# Refining a minibinder against an Lrp family regulator

The binder covers a surface where an exposed β-strand runs alongside a helix, with hydrophobic side chains between them and charged ones around the rim. The target is a DNA-binding transcriptional regulator of the Lrp family from Actinomycetes, and its partner is an 83-residue minibinder.

Target sequence: MDAIDQAILRRLQRDGRQTNRELAEAVGIAPSTALERTRALRARGVITGVHAAVDLERLGRGVQALISIRIRPQSREAIESARDSMASMPETIGVFVVTGNEDLLVHVAVSSTAYLRDFVLDRLARRKEYVDVRTIVVYDYVQPVEQSELPSAGPPESRTPYS

Starting binder sequence: SDPNFSIVFEKISDEKFKARGQFYELIANVDIERKGNIWEVVIEREDGSLRLRLTIYATPGLTDEDLKAEVREMVEKFLKNNQ

Structure prediction before any mutation:
Amino acid sequence: MDAIDQAILRRLQRDGRQTNRELAEAVGIAPSTALERTRALRARGVITGVHAAVDLERLGRGVQALISIRIRPQSREAIESARDSMASMPETIGVFVVTGNEDLLVHVAVSSTAYLRDFVLDRLARRKEYVDVRTIVVYDYVQPVEQSELPSAGPPESRTPYS
Amino acid sequence: SDPNFSIVFEKISDEKFKARGQFYELIANVDIERKGNIWEVVIEREDGSLRLRLTIYATPGLTDEDLKAEVREMVEKFLKNNQ
């Protein structure tokens, strides 16, 4: 991805509603170039969509938790079925299939600790394959809006030359 | 409150309780422990088929009776939902 593509990507992640002309002006390129590059980024699957960001607290969803779930008997099919089921729930804002002692980590946002308790007890604990369910209350969650291409060689460390 | 559900609490310390809930022949053993700014509530069916680990935020002014009331509701639902 070249410098022009990177600049376009940065602008669109911060403001997905700007016109192509505004994008071109901000990046310092011709409007035809901005249009072609943006279409190419979409066609390559670098840009997967454009969505409104929302304030979960204003939606009555100010209480967040991570819910770890251990599934038994463990199988790829069981884990994938559980992942899809959890992802379909309105309370869910993210699902991770994880390694270690747990199988899923589900990020939820709900209206109260009472709601969270009832969600776990009424929706999750009823499933016989979920043999260990743990809630971890989240006090704060920050997700930066701008994602950039990272080098394949690893993080940029101070690489002081040997002297 | 359901007349077929009962729960008995035992205070171990200011930061730890145990409880035993019963709904008909279903039994849950409960460990309740303060961990910093939360109460960790571990509810396990006596037959070992299910364990839940839930959190209650230890807000200022939360009394032992408030804590027990919340745990009672959790355990009653736990047993009723897993008959």

All structures and changes in binding described here come from computation, not from laboratory measurement.

The binder's fifth strand pairs with the target strand from Val131 to Thr135, while its helix lies against the target helix bearing Arg117, Asp118, Leu121 and Asp122. Each variant is made from, and compared with, the baseline, meaning the best design so far.

## 1. Positions 50 and 51

With tryptophan in place of Leu50 and valine in place of Arg51, predicted binding is reduced. In the baseline strand, Leu50 rests on target Val131. Arg51 forms a salt bridge with target Asp132 and backbone hydrogen bonds with target Val131 and Val133. The variant cannot be placed reliably on the target, so its contacts are unknown, and neither change can be blamed alone. Both are discarded.

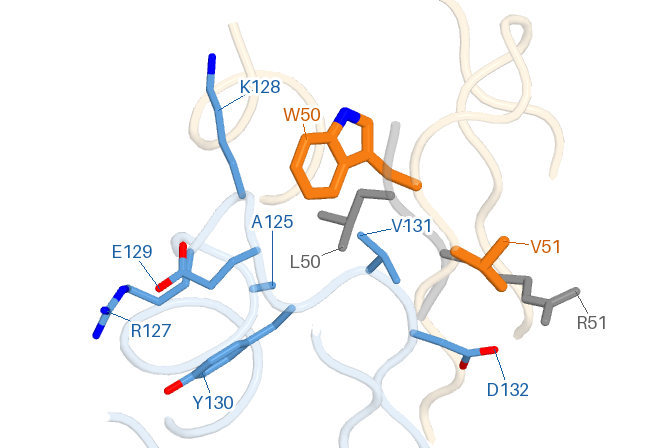
Tryptophan in place of Leu50 and valine in place of Arg51, with old side chains gray, new ones orange, and target residues, including Val131 and Asp132, blue. Throughout, dashed lines are the polar contacts of just the one model drawn; the text goes by what most predictions agree on, which may be fewer bonds.

## 2. Position 51

Leucine in place of Arg51 makes a far poorer predicted binder, and the baseline stays. No dependable complex emerges. Leucine removes a positive charge close to target Arg70, but it cannot pair with target Asp132, which suggests that the salt bridge is worth more than the repulsion costs.

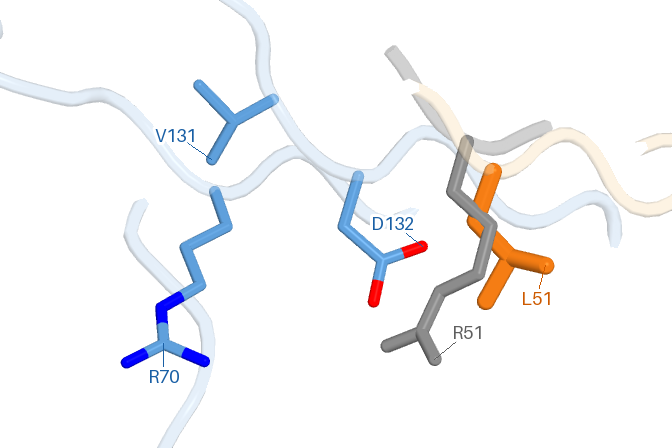
Leucine in place of Arg51, beside target Arg70, Val131 and Asp132.

## 3. Position 51

With tyrosine in place of Arg51, the modelled interaction gets much weaker. The binder's placement is again uncertain. Tyrosine suits a strand and can form hydrogen bonds, but like valine and leucine it offers target Asp132 no positive charge, a plausible common cause. Arg51 stays.

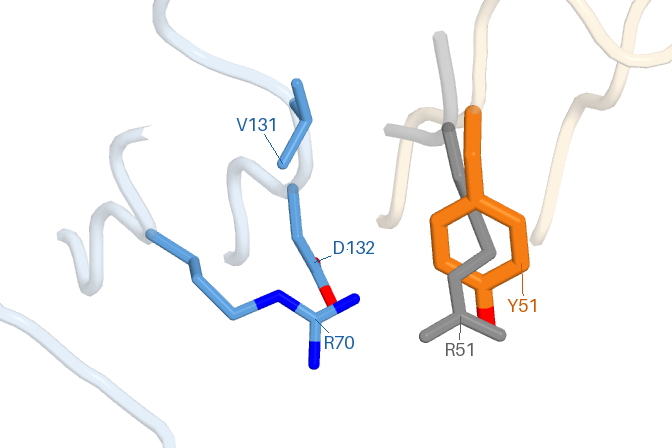
Tyrosine in place of Arg51, beside target Arg70, Val131 and Asp132.

## 4. Positions 49 and 50

Tyrosine in place of both Ser49 and Leu50 leaves predicted binding essentially unchanged. In the binder's loop, Tyr49 leans on target Val131, which serine only grazes. Tyr50 keeps leucine's contact with Val131 and reaches target Lys128, whose backbone hydrogen bonds to it and to binder Gln83. However, binder Asn81 loses its hydrogen bonds to target Asp122 and Arg126. Gains and losses may cancel, and the baseline is retained.

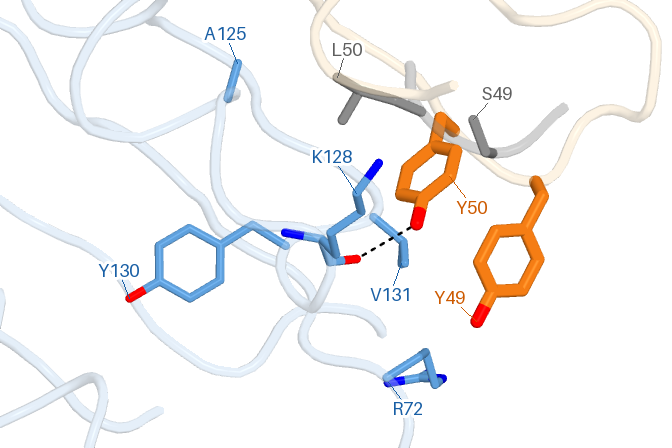
Tyrosine in place of Ser49 and Leu50, near target Lys128 and Val131.

## 5. Position 81

Tyrosine in place of Asn81 makes the design less likely to bind, by the model. From the binder's helix, asparagine hydrogen bonds to target Asp122, Arg126 and the backbone of Leu121. Its compact amide both donates and accepts hydrogen bonds in an arrangement that a bulky ring probably cannot copy, though the variant yields no trustworthy complex to check. Asn81 is kept.

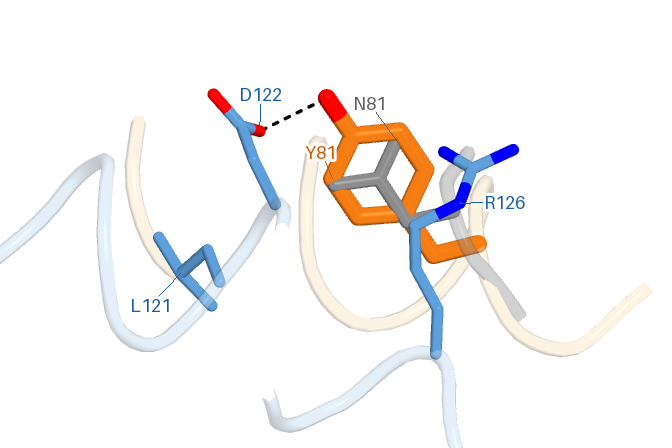
Tyrosine in place of Asn81, near target Leu121, Asp122 and Arg126.

## 6. Position 82

Glutamine in place of Asn82 improves predicted binding. Near the end of the binder's helix, asparagine scarcely reaches target Ala125 and Arg126. Glutamine carries the same amide one carbon farther out and hydrogen bonds to the backbone of Ala125. That extra reach likely explains the gain, and this variant becomes the baseline.

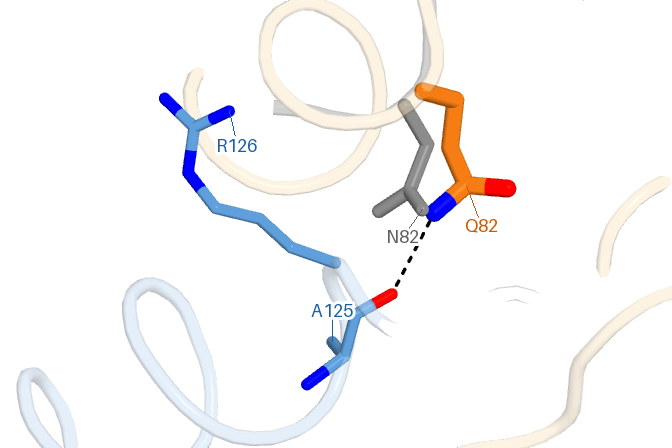
Glutamine in place of Asn82, next to target Ala125 and Arg126.

## 7. Positions 50 and 53

With lysine in place of Leu50 and methionine in place of Arg53, the modelled interaction gets stronger. Lys50 trades packing against target Ala125 and Val131 for hydrogen bonds to the target backbone at Ala125, Arg127 and Tyr130, while binder Gln82 loses its bond to Ala125.

Met53 keeps the strand pairing and, like arginine, lies against target Arg134. It gives up a salt bridge to target Asp132 but no longer holds a positive charge beside Arg134. Relief of that repulsion may help, although the two changes are not tested apart. Both are carried forward.

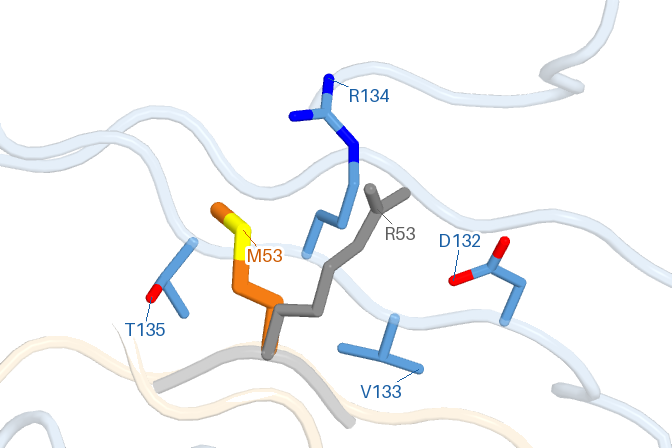
Methionine in place of Arg53, along target Asp132, Val133, Arg134 and Thr135.

## 8. Positions 52 and 70

Serine in place of Leu52, together with phenylalanine in place of Glu70, sharply reduces predicted binding. On the binder's strand, Leu52 nestles against target Leu121, Ala125 and Val133, whereas serine makes hardly any contact. On the binder's helix, Glu70 forms a salt bridge with target Arg117, which phenylalanine only brushes. A polar group in a hydrophobic patch, the lost charge pair, or both could be responsible. Neither change is kept.

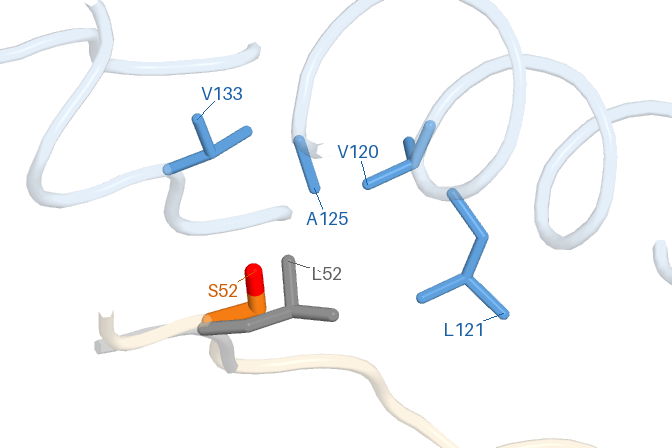
Serine in place of Leu52, facing target Val120, Leu121, Ala125 and Val133.

## 9. Position 78

Isoleucine in place of Phe78 gives a poorer predicted binder. This helix position gains contact with target Leu121, which phenylalanine only skims in the current baseline, but binder Leu52 loses its own contact with that residue. The β-branched isoleucine may disturb the helix or nearby packing, though the contacts alone do not settle it. Phe78 remains.

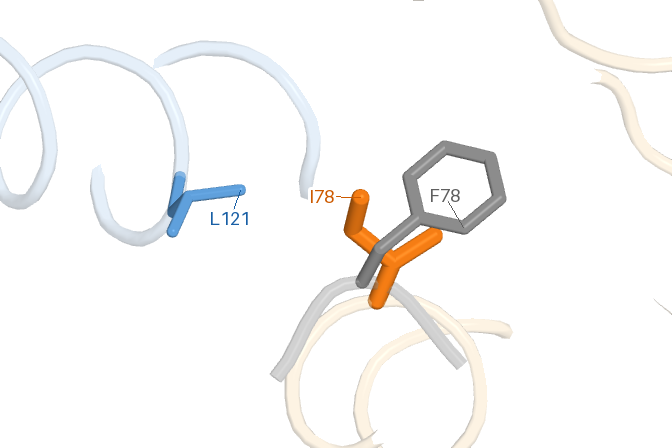
Isoleucine in place of Phe78, beside target Leu121.

## 10. Positions 50 and 52

With leucine in place of Lys50 and valine in place of Leu52, the design is more likely to bind, by the model. Leu50 gives up lysine's hydrogen bonds and settles back against target Ala125 and Val131. Val52 only lightly touches the hydrophobic patch that leucine occupies.

Elsewhere, binder Asn37 gains a hydrogen bond to target Tyr139, and binder Leu54 and Phe78 meet target Arg117 and Leu121 respectively, although binder Met74 loses contact with Leu121. Perhaps the smaller, strand-favoring valine lets the surfaces fit differently, but its share is not isolated. The pair enters the baseline.

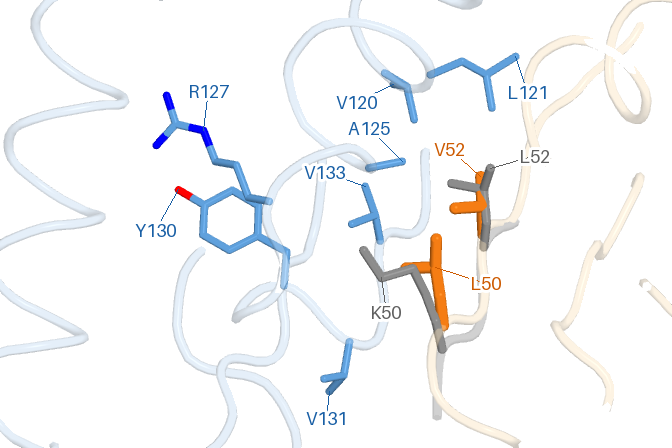
Leucine in place of Lys50 and valine in place of Leu52, near target Leu121, Ala125, Val131 and Val133.

## 11. Positions 57 and 77

Asparagine in place of Tyr57 and tyrosine in place of Lys77 weaken the modelled interaction. On the strand, Asn57 loses most of the ring's contact with target Thr113 and Tyr139. On the helix, Tyr77 still touches target Leu121 but lacks lysine's salt bridges to target Asp118 and Asp122. The bridge from binder Glu70 to target Arg117 also disappears. The lost charge pairs are a plausible cause, and the baseline stands.

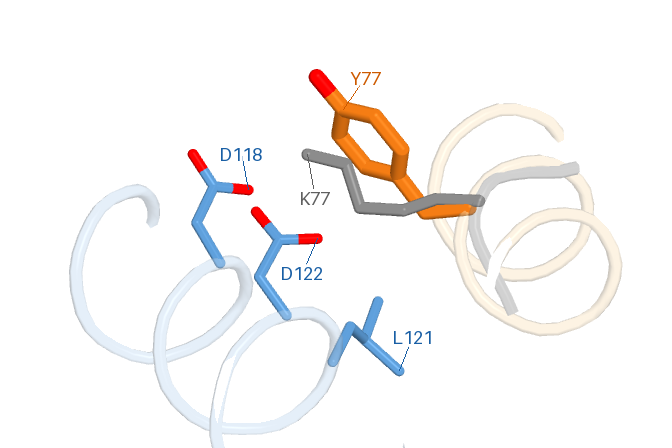
Tyrosine in place of Lys77, opposite target Asp118, Leu121 and Asp122.

## 12. Positions 53 and 78

With glutamine in place of both Met53 and Phe78, predicted binding is greatly reduced. The contacts do not explain this: Gln53 keeps the strand pairing and lies against target Arg134, and Gln78 still meets target Leu121. Burying polar amides may be costly, or the binder's fold may depend on the aromatic ring. Both changes are dropped.

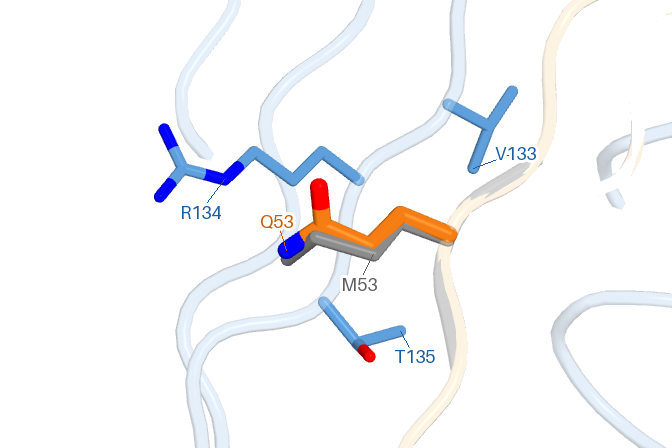
Glutamine in place of Met53, along target Val133, Arg134 and Thr135.

## 13. Positions 37 and 55

Glycine in place of Asn37 and proline in place of Thr55 leave the modelled interaction about as strong as before. Gly37, in a loop, loses the hydrogen bond to target Tyr139. Pro55, on the strand, keeps threonine's contact with target Val137 and adds target Thr135. Binder Tyr57 and Gln82 lose their links to target Tyr139 and Ala125 respectively. The lost contacts may be minor or offset by the new packing. The baseline does not change.

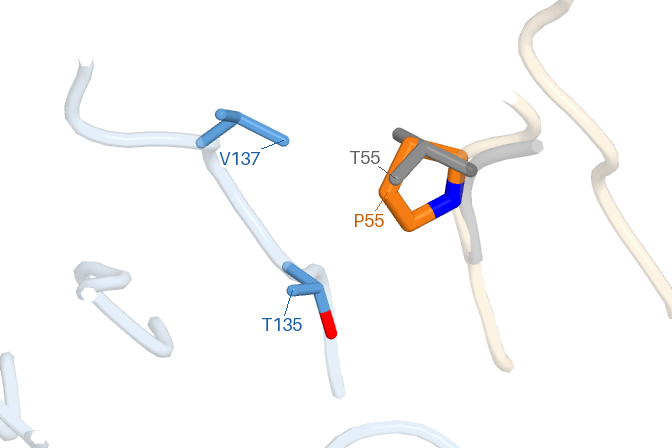
Proline in place of Thr55, next to target Thr135 and Val137.

## 14. Positions 74 and 77

The variant with isoleucine in place of Met74 and asparagine in place of Lys77 is a poorer predicted binder. Both positions lie on the binder's helix. Ile74 rests against target Arg117 as methionine does. Asn77 still touches target Leu121, but offers only a hydrogen bond to target Asp122 where lysine forms salt bridges with Asp118 and Asp122. As in variant 11, this points to the charge of Lys77 without isolating it. Neither change is adopted.

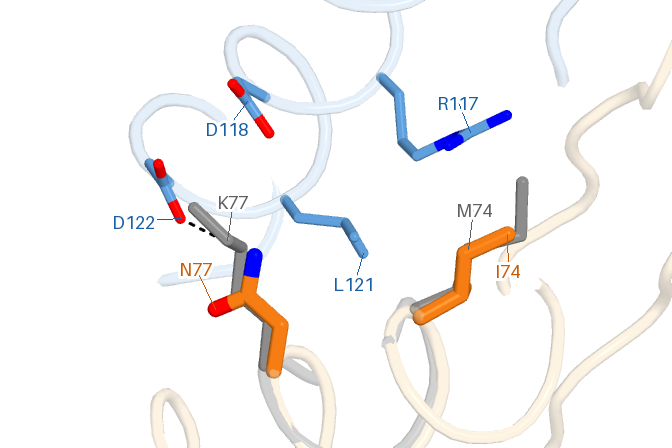
Isoleucine in place of Met74 and asparagine in place of Lys77, facing target Arg117, Asp118, Leu121 and Asp122.

## 15. Positions 50 and 53

With lysine in place of Leu50 and arginine in place of Met53, the modelled interaction gets weaker. Lys50 again bonds to the target backbone, and binder Gln82 again loses its bond to target Ala125. Arg53 keeps the strand pairing but returns a positive charge beside target Arg134, now without a salt bridge to target Asp132. A new bridge from binder Glu73 to target Arg117 apparently does not compensate. Since Lys50 also appears in the favorable variant 7, Arg53 is the likelier liability. The baseline holds.

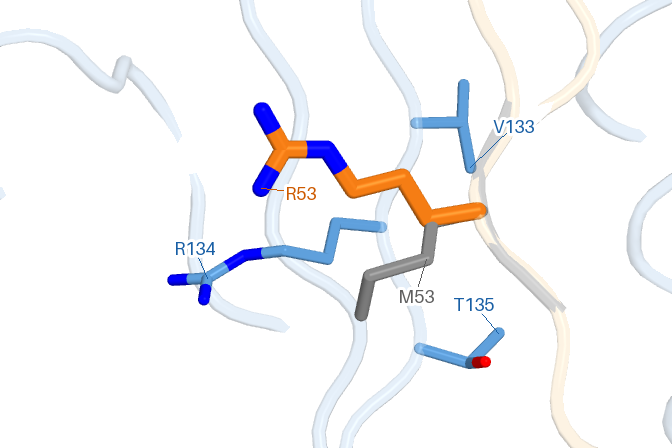
Arginine in place of Met53, along target Val133, Arg134 and Thr135.

## 16. Positions 57 and 73

Proline in place of Tyr57 and arginine in place of Glu73 make a better predicted binder. Pro57 stays against target Thr113 but leaves target Tyr139. Glu73 has no lasting target contact in the baseline, whereas Arg73 forms a salt bridge with target Asp118, despite lying near the positive target Arg117. Arg117 also gains a hydrogen bond with the backbone of binder Thr55 and contact with binder Ile56. The new charge pair, an adjusted strand, or both may account for the gain. Both changes are kept.

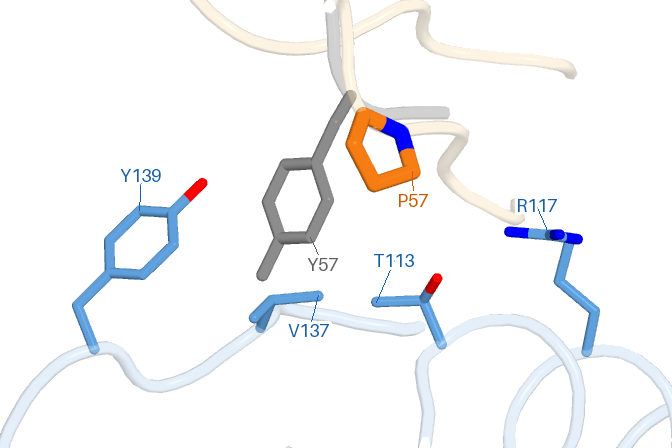
Proline in place of Tyr57, near target Thr113, Arg117, Val137 and Tyr139.

## The resulting design

Variant 16 is the best of the series and a far better predicted binder than the start. It differs from the start by Val52, Met53, Pro57, Arg73 and Gln82, and its interface is modelled with confidence.

Final binder sequence: SDPNFSIVFEKISDEKFKARGQFYELIANVDIERKGNIWEVVIEREDGSLRVMLTIPATPGLTDEDLKAEVRRMVEKFLKNQQ

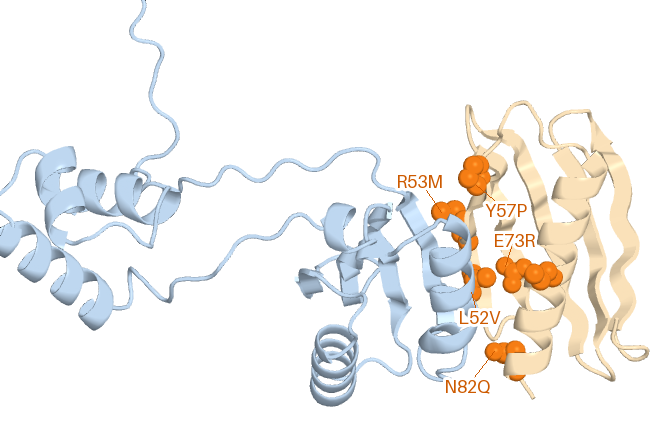
The whole final complex, with the target pale blue, the binder pale orange, and side chains that differ from the start as orange spheres.

## What this target wants from a binder

The predictions favor a binder strand paired with target Val131 to Thr135. Arginine at binder position 51, facing target Asp132, has the clearest support, since every variant replacing it fares worse. Beside target Arg134, methionine appears preferable to arginine at position 53. Position 50 accommodates several side chains, while position 52 seems to suit a hydrophobic one, even a small valine.

On the binder's helix, the predictions favor complementary charges: Glu70 opposite target Arg117, Lys77 opposite target Asp118 and Asp122, and possibly Arg73 near Asp118. Binder Met74 and Phe78 give hydrophobic cover to target Leu121. The amides of binder Asn81 and Gln82 reach the target backbone, and single changes support both, as well as Phe78. Most other preferences rest on paired changes and are less certain.

The predictions argue against removing the charges at binder positions 51, 70 and 77, making positions 52 or 78 polar, and putting isoleucine at 78 or tyrosine at 81.